Side-chain changes in a minibinder against a Pseudomonadota apoptosis-inducing membrane protein

The starting design is a 66-residue helical minibinder that lays its second and third helices against an apoptosis-inducing membrane protein from Pseudomonadota, possibly a single domain of it. Structures and binding effects here are all model predictions, and experiments could show something different.

Target: MAKYITLDTANDGNVHINTDQILYAETASSTAGDIYLSNGTHKLTVTGTGLTSGFAENVNTALVTAAETSWTNAAVAVSKDGGLVFTSIAIGTV

Starting binder: MTAEELEEELRRLLAEVDSDRDRLIITNLLAFIEYQRNRGQPLSDKEIRIILKAIDRIRRRAAARS

The predicted pose of the binder on its target:
Amino acid sequence: MAKYITLDTANDGNVHINTDQILYAETASSTAGDIYLSNGTHKLTVTGTGLTSGFAENVNTALVTAAETSWTNAAVAVSKDGGLVFTSIAIGTV
Amino acid sequence: MTAEELEEELRRLLAEVDSDRDRLIITNLLAFIEYQRNRGQPLSDKEIRIILKAIDRIRRRAAARS
């Protein structure tokens, strides 16, 4: 199964993340959101603005949408509803 | 804690939380555990710790709302 979520970032462009690799997302601050990866060791940290307005909500909604989609090779865009801006994504350790 | 014990705790929590944010997180974690079971992949110690931290965060948010 090759389903993806996509974050539209200013510095890194459209970043596609395979949903098989994601546990869940959390908002860390107004400028940082974390996407915890299934390897248990790494996370992706999204730098942006306005993230307390819905980063966790919008990313986790995209994950549910991808899981409910019946076709393969789906890409679900993460919403910026709430005034979110995604600037960049970096890998980190948990 | 076993995967079955984590699933039971997540389902209990799902019935208690009143937040769409937290319901989405719980739903995603349950789906992940089921996906790994269907692939014959036991949860690693690190995965279990991350899920337990997520549960703790959700409980703290629920307590702050009440």
């Amino acid at each position: 199964m090759a389903k993806y979520i996509t974050l539209d970032t200013a510095n890194d462009g459209n970043v596609h993340i395979n949903t098989d690799q994601i546990l869940y997302a959390e908002t860390a601050s107004s400028t940082a959101g974390d996407i915890y990866l299934s390897n248990g060791t790494h996370k992706l940290t999204v730098t942006g603005t306005g993230l307390t307005s819905g980063f966790a909500e919008n990313v986790n909604t995209a994950l549910v949408t991808a899981a409910e989609t019946s076709w393969t090779n789906a890409a679900v865009a993460v919403s910026k509803d709430g005034g979110l801006v995604f600037t960049s994504i970096a890998i980190g350790t948990v | 804690m076993t995967a079955e014990e984590l699933e039971e705790e997540l389902r209990r929590l799902l019935a208690e939380v009143d937040s769409d944010r937290d319901r989405l997180i719980i739903t995603n974690l349950l789906a992940f555990i089921e996906y790994q079971r269907n692939r014959g992949q036991p949860l690693s110690d690190k995965e279990i710790r991350i899920i337990l931290k997520a549960i703790d965060r959700i409980r703290r948010r629920a307590a702050a709302r009440s």

On binder helix 2, Arg21 forms a salt bridge with target Glu26 and rests on the target helix, which binder Leu24 and Asn28 also contact. Binder Ile25, Leu29 and Phe32 cover the target's strand residues Leu23 and Tyr24. From helix 3, Ile50 and Ala54 join that patch, Lys46 reaches a target loop, Arg57 hydrogen-bonds to target Tyr24 and Tyr36, and Arg61 also pairs with Glu26. Each round alters the incumbent, the best design so far, and changed residues are always the binder's.

Round 1 changes leucine 24 to asparagine and phenylalanine 32 to leucine, which is expected to hurt. Leu24 lies against target Thr61, and Phe32 against target Leu23 and Ser38. The variant cannot be placed reliably, perhaps because both changes remove nonpolar surface.

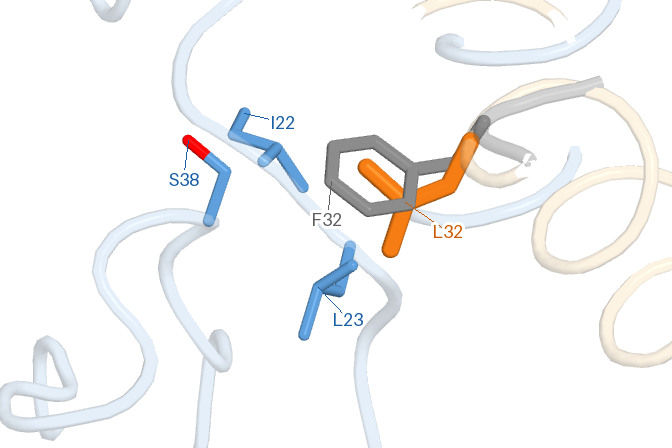
Phenylalanine 32 to leucine, overlaid on the earlier pose near target Leu23 and Ser38, with the old side chain gray, the new one orange and target residues blue. In every panel, a dashed line is a polar contact in that particular model; a bond that most other predictions lack is treated as absent in the text.

Round 2 takes glutamate 47 to arginine and alanine 54 to valine, and binding is expected to suffer. Glu47 only grazes target Ser38 and Gly40, while Ala54 sits on target Tyr24. The new pose is uncertain, though a branched valine could crowd that ring.

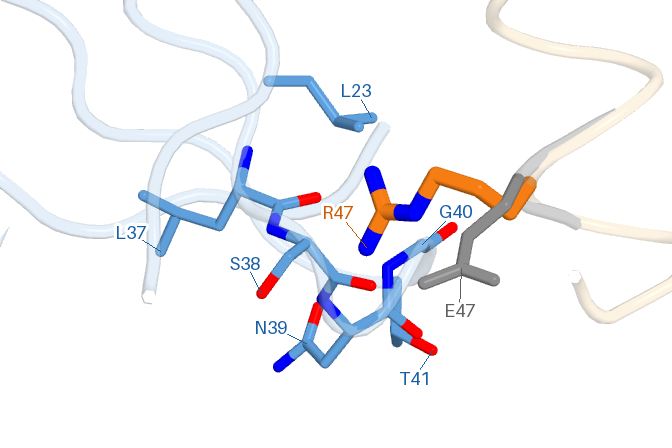
Glutamate 47 to arginine, overlaid on the earlier pose beside target Ser38 and Gly40.

Tyrosine 35 to phenylalanine and isoleucine 50 to valine, in round 3, are expected to hurt. The first removes the hydroxyl from a residue that hydrogen-bonds to target Asp20. The second shortens a side chain nestled among target Leu23, Tyr36, Gly40 and Val94. Either could explain why no dependable pose emerges.

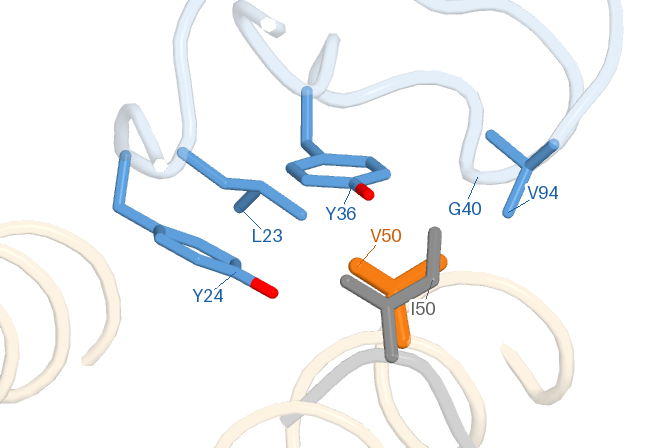
Isoleucine 50 to valine among target Leu23, Tyr36, Gly40 and Val94.

Round 4 tries leucine 24 to glycine with lysine 46 to glutamate, and the expected effect is harmful. Glycine gives up the side chain that meets target Thr61 and tends to loosen helices. Glutamate cannot donate a hydrogen bond as Lys46 can to target Thr41. The variant's placement is unresolved.

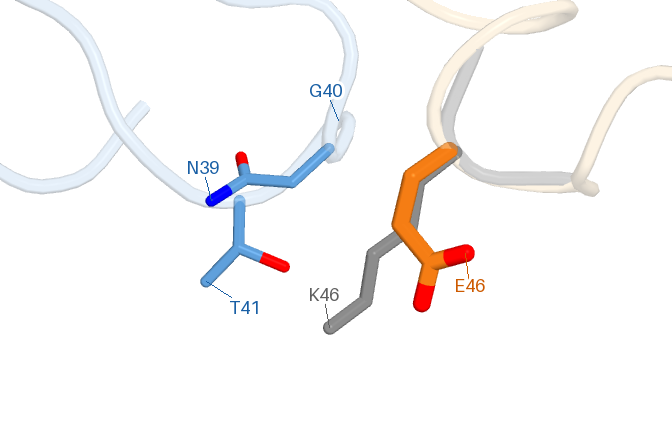
Lysine 46 to glutamate, overlaid on the earlier pose near target Gly40 and Thr41.

In round 5, serine 19 to asparagine and phenylalanine 32 to histidine are expected to help greatly, and both carry forward. Loop position 19 has no lasting target contact either way. His32 stays on target Leu23 but drops the contact with Ser38. A smaller, more polar ring may suit this edge of the patch, but the contacts do not explain so large a gain or say which change supplies it.

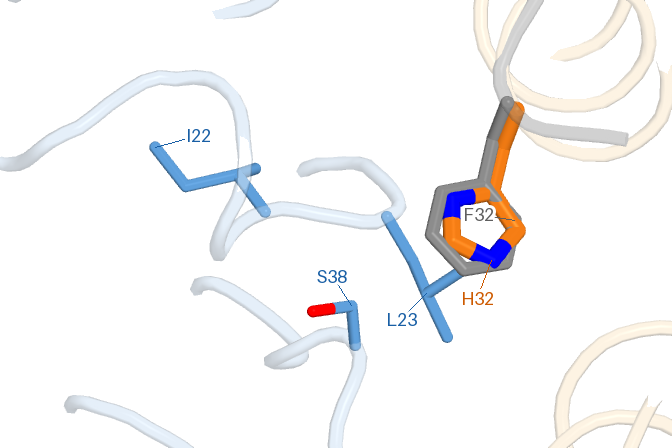
Phenylalanine 32 to histidine beside target Leu23 and Ser38.

Round 6 brings arginine 21 to glutamate and glutamate 47 to asparagine, a pair expected to hurt badly. Position 47 only skims the target, whereas Arg21 pairs with target Glu26 and lies on Ala56 and Glu57. No trustworthy pose results, plausibly because an acid now faces acids.

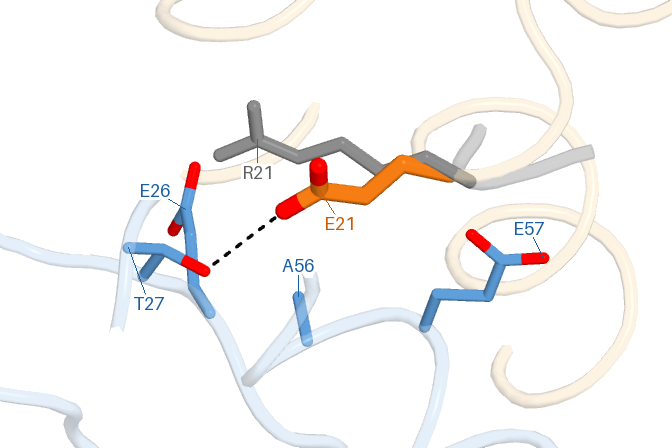
Arginine 21 to glutamate near target Glu26 and Glu57.

Arginine 21 to glutamine with alanine 54 to leucine, in round 7, is also expected to do heavy damage. Neutral glutamine cannot keep the salt bridge to target Glu26, and leucine adds bulk against target Tyr24. Without a settled pose, both remain suspects.

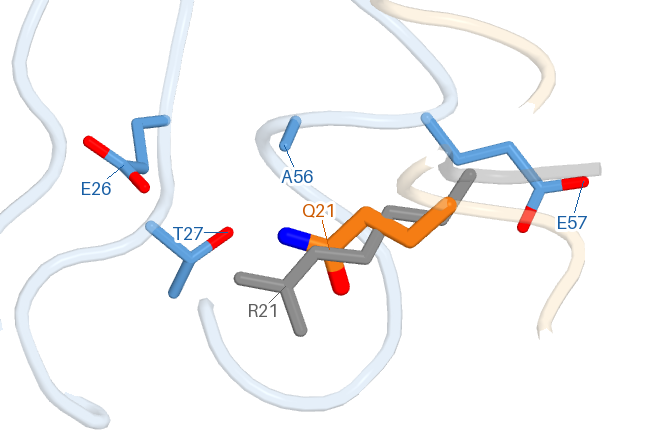
Arginine 21 to glutamine near target Glu26 and Glu57.

Round 8 changes aspartate 20 to arginine and glutamate 34 to valine, and is expected to hurt severely. Neither original helix 2 residue holds a steady target contact, and the variant has no reliable placement, so contacts leave this unexplained.

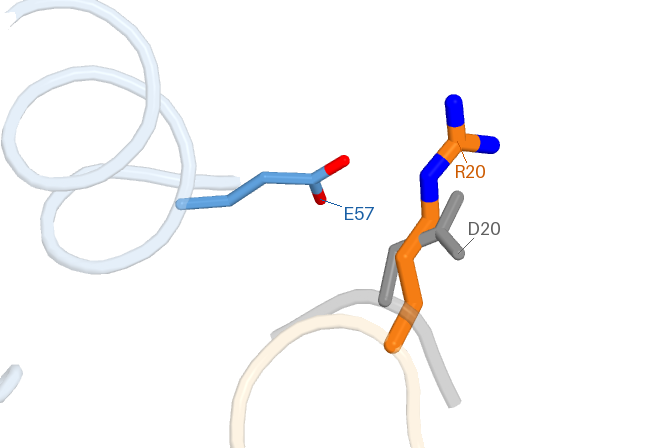
Aspartate 20 to arginine near target Glu57.

Round 9 pairs aspartate 20 to arginine with threonine 27 to isoleucine, and a large loss is expected. Arg20 merely brushes target Glu57 and Thr61, while position 27 grazes target Val64 before and after. An aspartate near the start of a helix often stabilizes it, so the cost may lie within the binder.

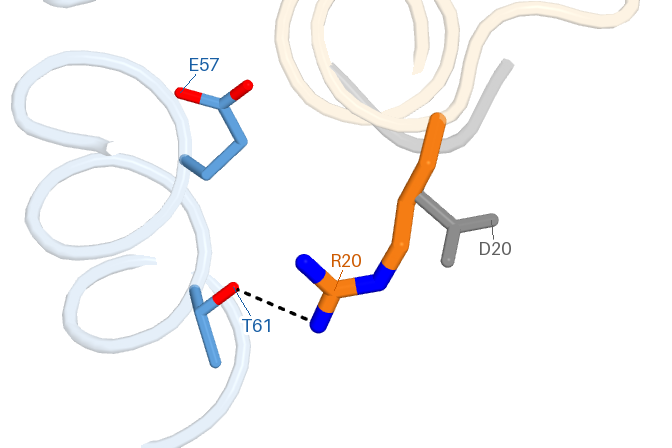
Aspartate 20 to arginine beside target Glu57 and Thr61.

For round 10, tyrosine 35 to valine and arginine 61 to lysine are expected to hurt considerably. Valine cannot reproduce the hydrogen bond to target Asp20. Lysine keeps the charge facing target Glu26 but lacks arginine's reach and forked tip. The pose is too uncertain to tell which matters.

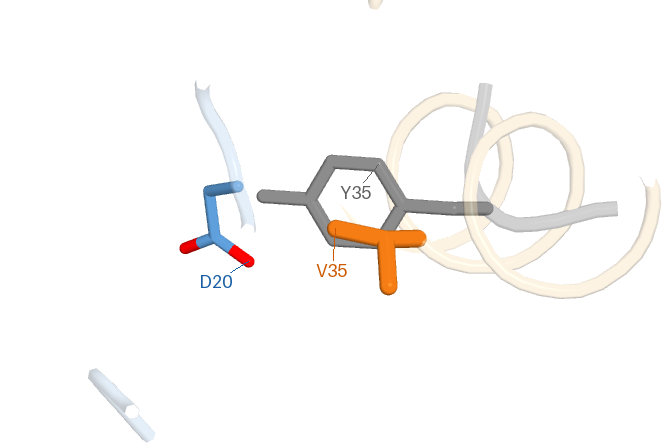
Tyrosine 35 to valine near target Asp20.

Round 11 introduces arginine 21 to tyrosine and leucine 29 to tryptophan, with a steep expected drop in binding. The charge paired with target Glu26 disappears, and a bulky ring replaces the leucine on target Tyr24. Crowding is plausible, though no firm pose confirms it.

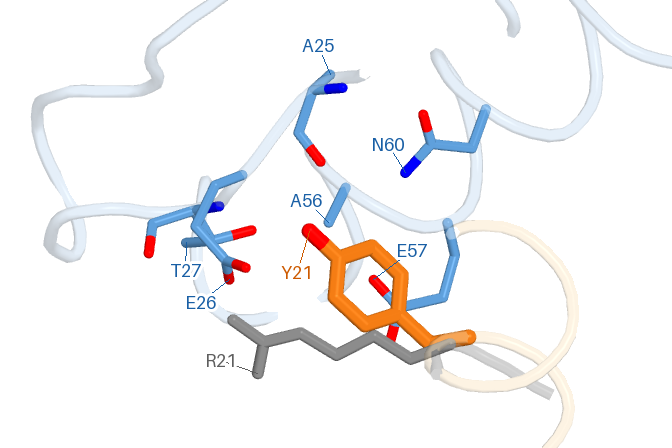
Arginine 21 to tyrosine, overlaid on the earlier pose near target Glu26 and Glu57.

Threonine 27 to isoleucine and glutamine 36 to methionine, in round 12, are expected to help, and both join the incumbent. Ile27 still only grazes target Val64, and position 36 has no steady contact. Binder Arg21 even loses its contact with target Ala56, and binder Asn28 its bond to the side chain of target Asn60, so contacts do not explain the gain. With Ile27 tolerated here, Arg20 becomes the likelier cause of the round 9 loss.

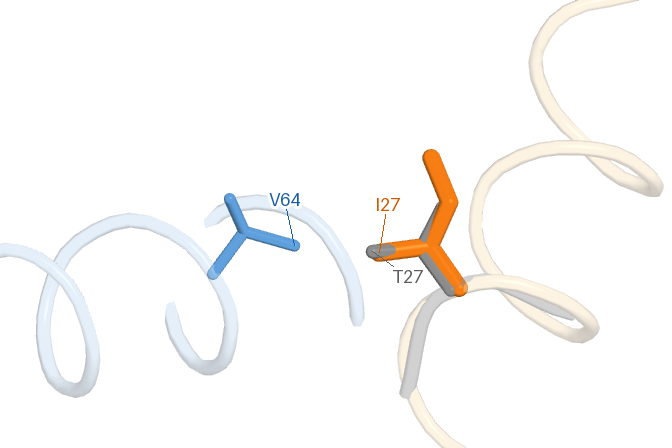
Threonine 27 to isoleucine beside target Val64.

Round 13 tests arginine 21 to lysine with isoleucine 25 to valine, which is expected to hurt sharply. In this incumbent, Arg21 bonds to both target Glu26 and the backbone of target Thr27, a combination lysine may struggle to match. Valine offers target Tyr24 less surface. No convincing pose is found.

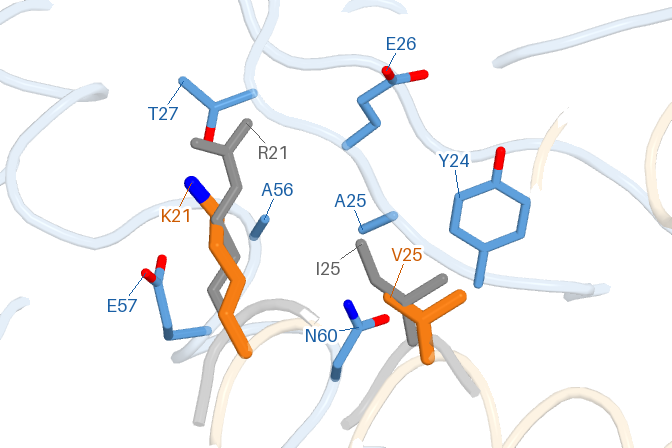
Arginine 21 to lysine and isoleucine 25 to valine near target Tyr24, Glu26 and Thr27.

In round 14, isoleucine 25 to valine and histidine 32 to proline are expected to be very damaging. Besides trimming the contact with target Tyr24, this replaces the ring on target Leu23 with a residue likely to kink helix 2. The binder's position becomes doubtful.

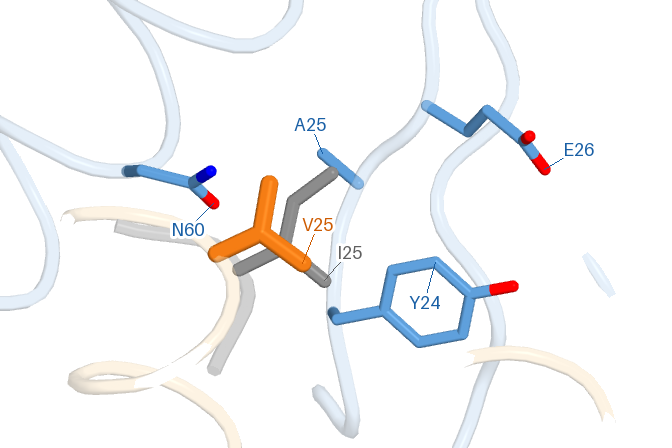
Isoleucine 25 to valine beside target Tyr24.

Round 15 combines isoleucine 25 to valine with arginine 57 to histidine, and is expected to hurt a great deal. Histidine is probably too short to keep the hydrogen bonds to target Tyr24 and Tyr36, so Tyr24 may lose support from both helices. The pose is again unclear.

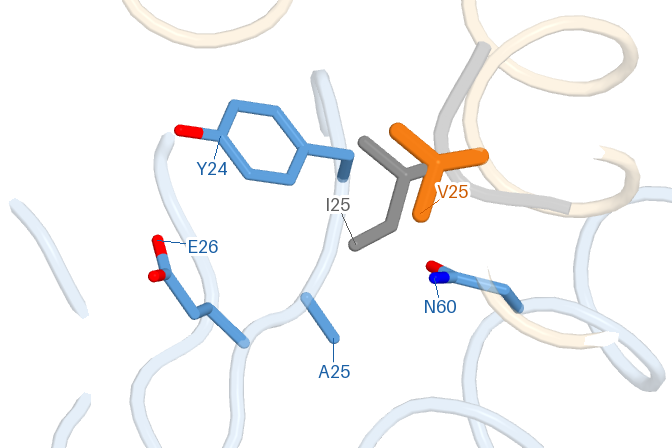
Isoleucine 25 to valine near target Tyr24 and Glu26.

Asparagine 19 to aspartate and arginine 21 to glutamate, in round 16, are expected to hurt substantially. Position 19 still has no stable contact. Glu21 loses the bonds to target Glu26 and Thr27 and sits close to the like-charged target Glu57, suggesting repulsion. Binder Asn28 regains its bond to target Asn60 and binder Arg57 now leans on Glu26, but these apparently do not compensate.

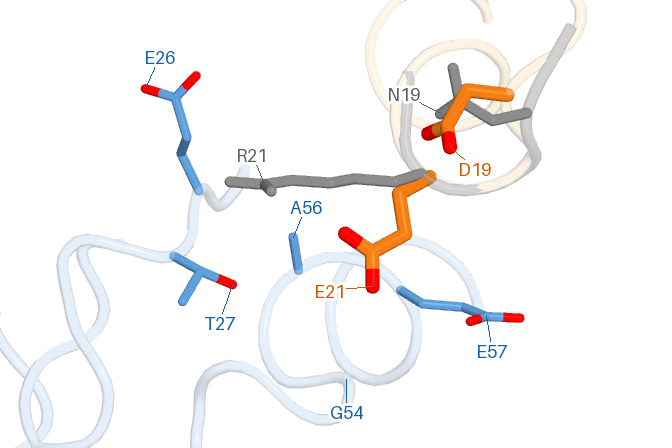
Arginine 21 to glutamate, with asparagine 19 to aspartate, near target Glu26 and Glu57.

Round 17 changes arginine 21 to tryptophan and glutamate 47 to methionine, and the expected harm is large. Position 47 has little contact to lose, while tryptophan cannot supply the charge that target Glu26 pairs with. That seems the likelier cause, although the variant cannot be positioned with confidence.

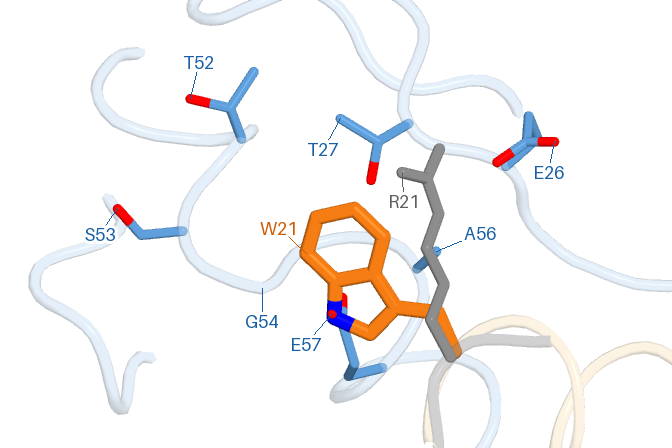
Arginine 21 to tryptophan, overlaid on the earlier pose near target Glu26 and Glu57.

Round 18 takes glutamate 47 to asparagine and leucine 52 to alanine. These are expected to help, and both are kept. Where Glu47 only skimmed the target, Asn47 hydrogen-bonds to the backbone of target Ser38 and Gly40, plausibly because its shorter amide can both donate and accept. Position 52 has no steady contact, though it could contribute indirectly. The result also points to Glu21 as the problem in round 6.

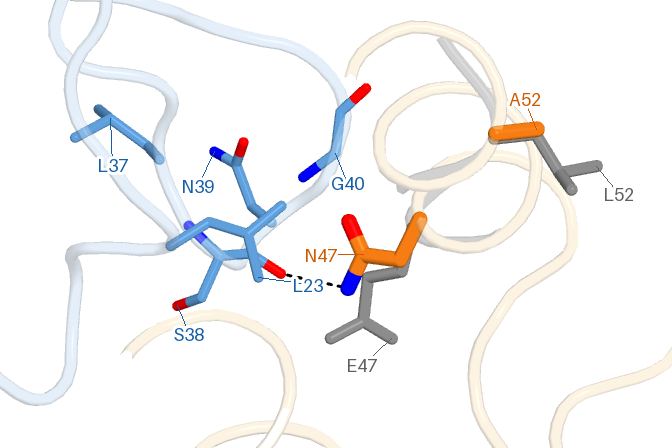
Glutamate 47 to asparagine, with leucine 52 to alanine, near target Ser38 and Gly40.

Round 19 tries isoleucine 25 to valine with arginine 61 to histidine, which is expected to hurt markedly. Valine shortens the side chain on target Tyr24, and mostly neutral histidine is a poor salt-bridge partner for target Glu26. No reliable pose remains. Every Val25 variant fares much worse, but each carries a second change.

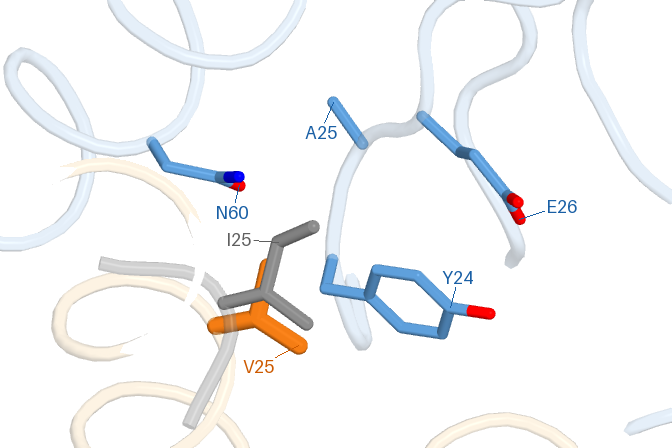
Isoleucine 25 to valine next to target Tyr24 and Glu26.

The best design overall comes from round 18 and carries Asn19, Ile27, His32, Met36, Asn47 and Ala52. It has a confidently modelled interface and is predicted to bind far better than the start.

Final binder: MTAEELEEELRRLLAEVDNDRDRLIIINLLAHIEYMRNRGQPLSDKNIRIIAKAIDRIRRRAAARS

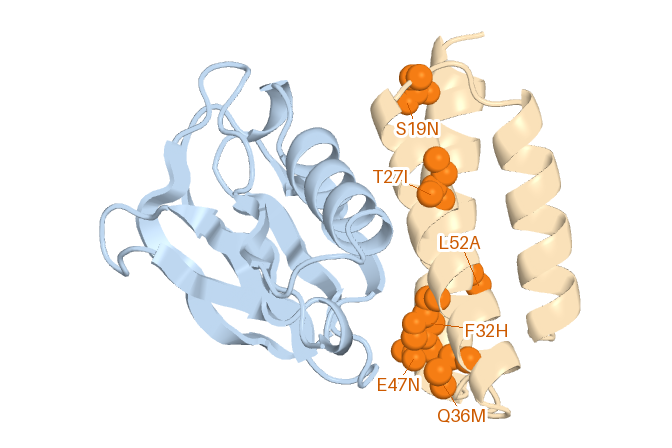
The final complex, with the target pale blue, the binder pale orange and side chains that differ from the start as orange spheres.

The predictions favor arginine at binder positions 21 and 61, facing target Glu26. Every variant replacing either does much worse, even with lysine. Over target Leu23 and Tyr24, they favor the aliphatic Ile25, Leu29 and Ile50, a small Ala54 and a histidine at 32, with Arg57 bonding to Tyr24. Binder Leu24 and Asn28 meet the target helix, while the loop from target Ser38 to Thr41 suits hydrogen-bond donors such as binder Lys46 and Asn47.

They disfavor an acid at binder position 21, arginine at 20, proline or glycine within helix 2, and shrinking or enlarging the aliphatic residues on the central patch. Since all changes come in pairs, each single-position preference remains an inference.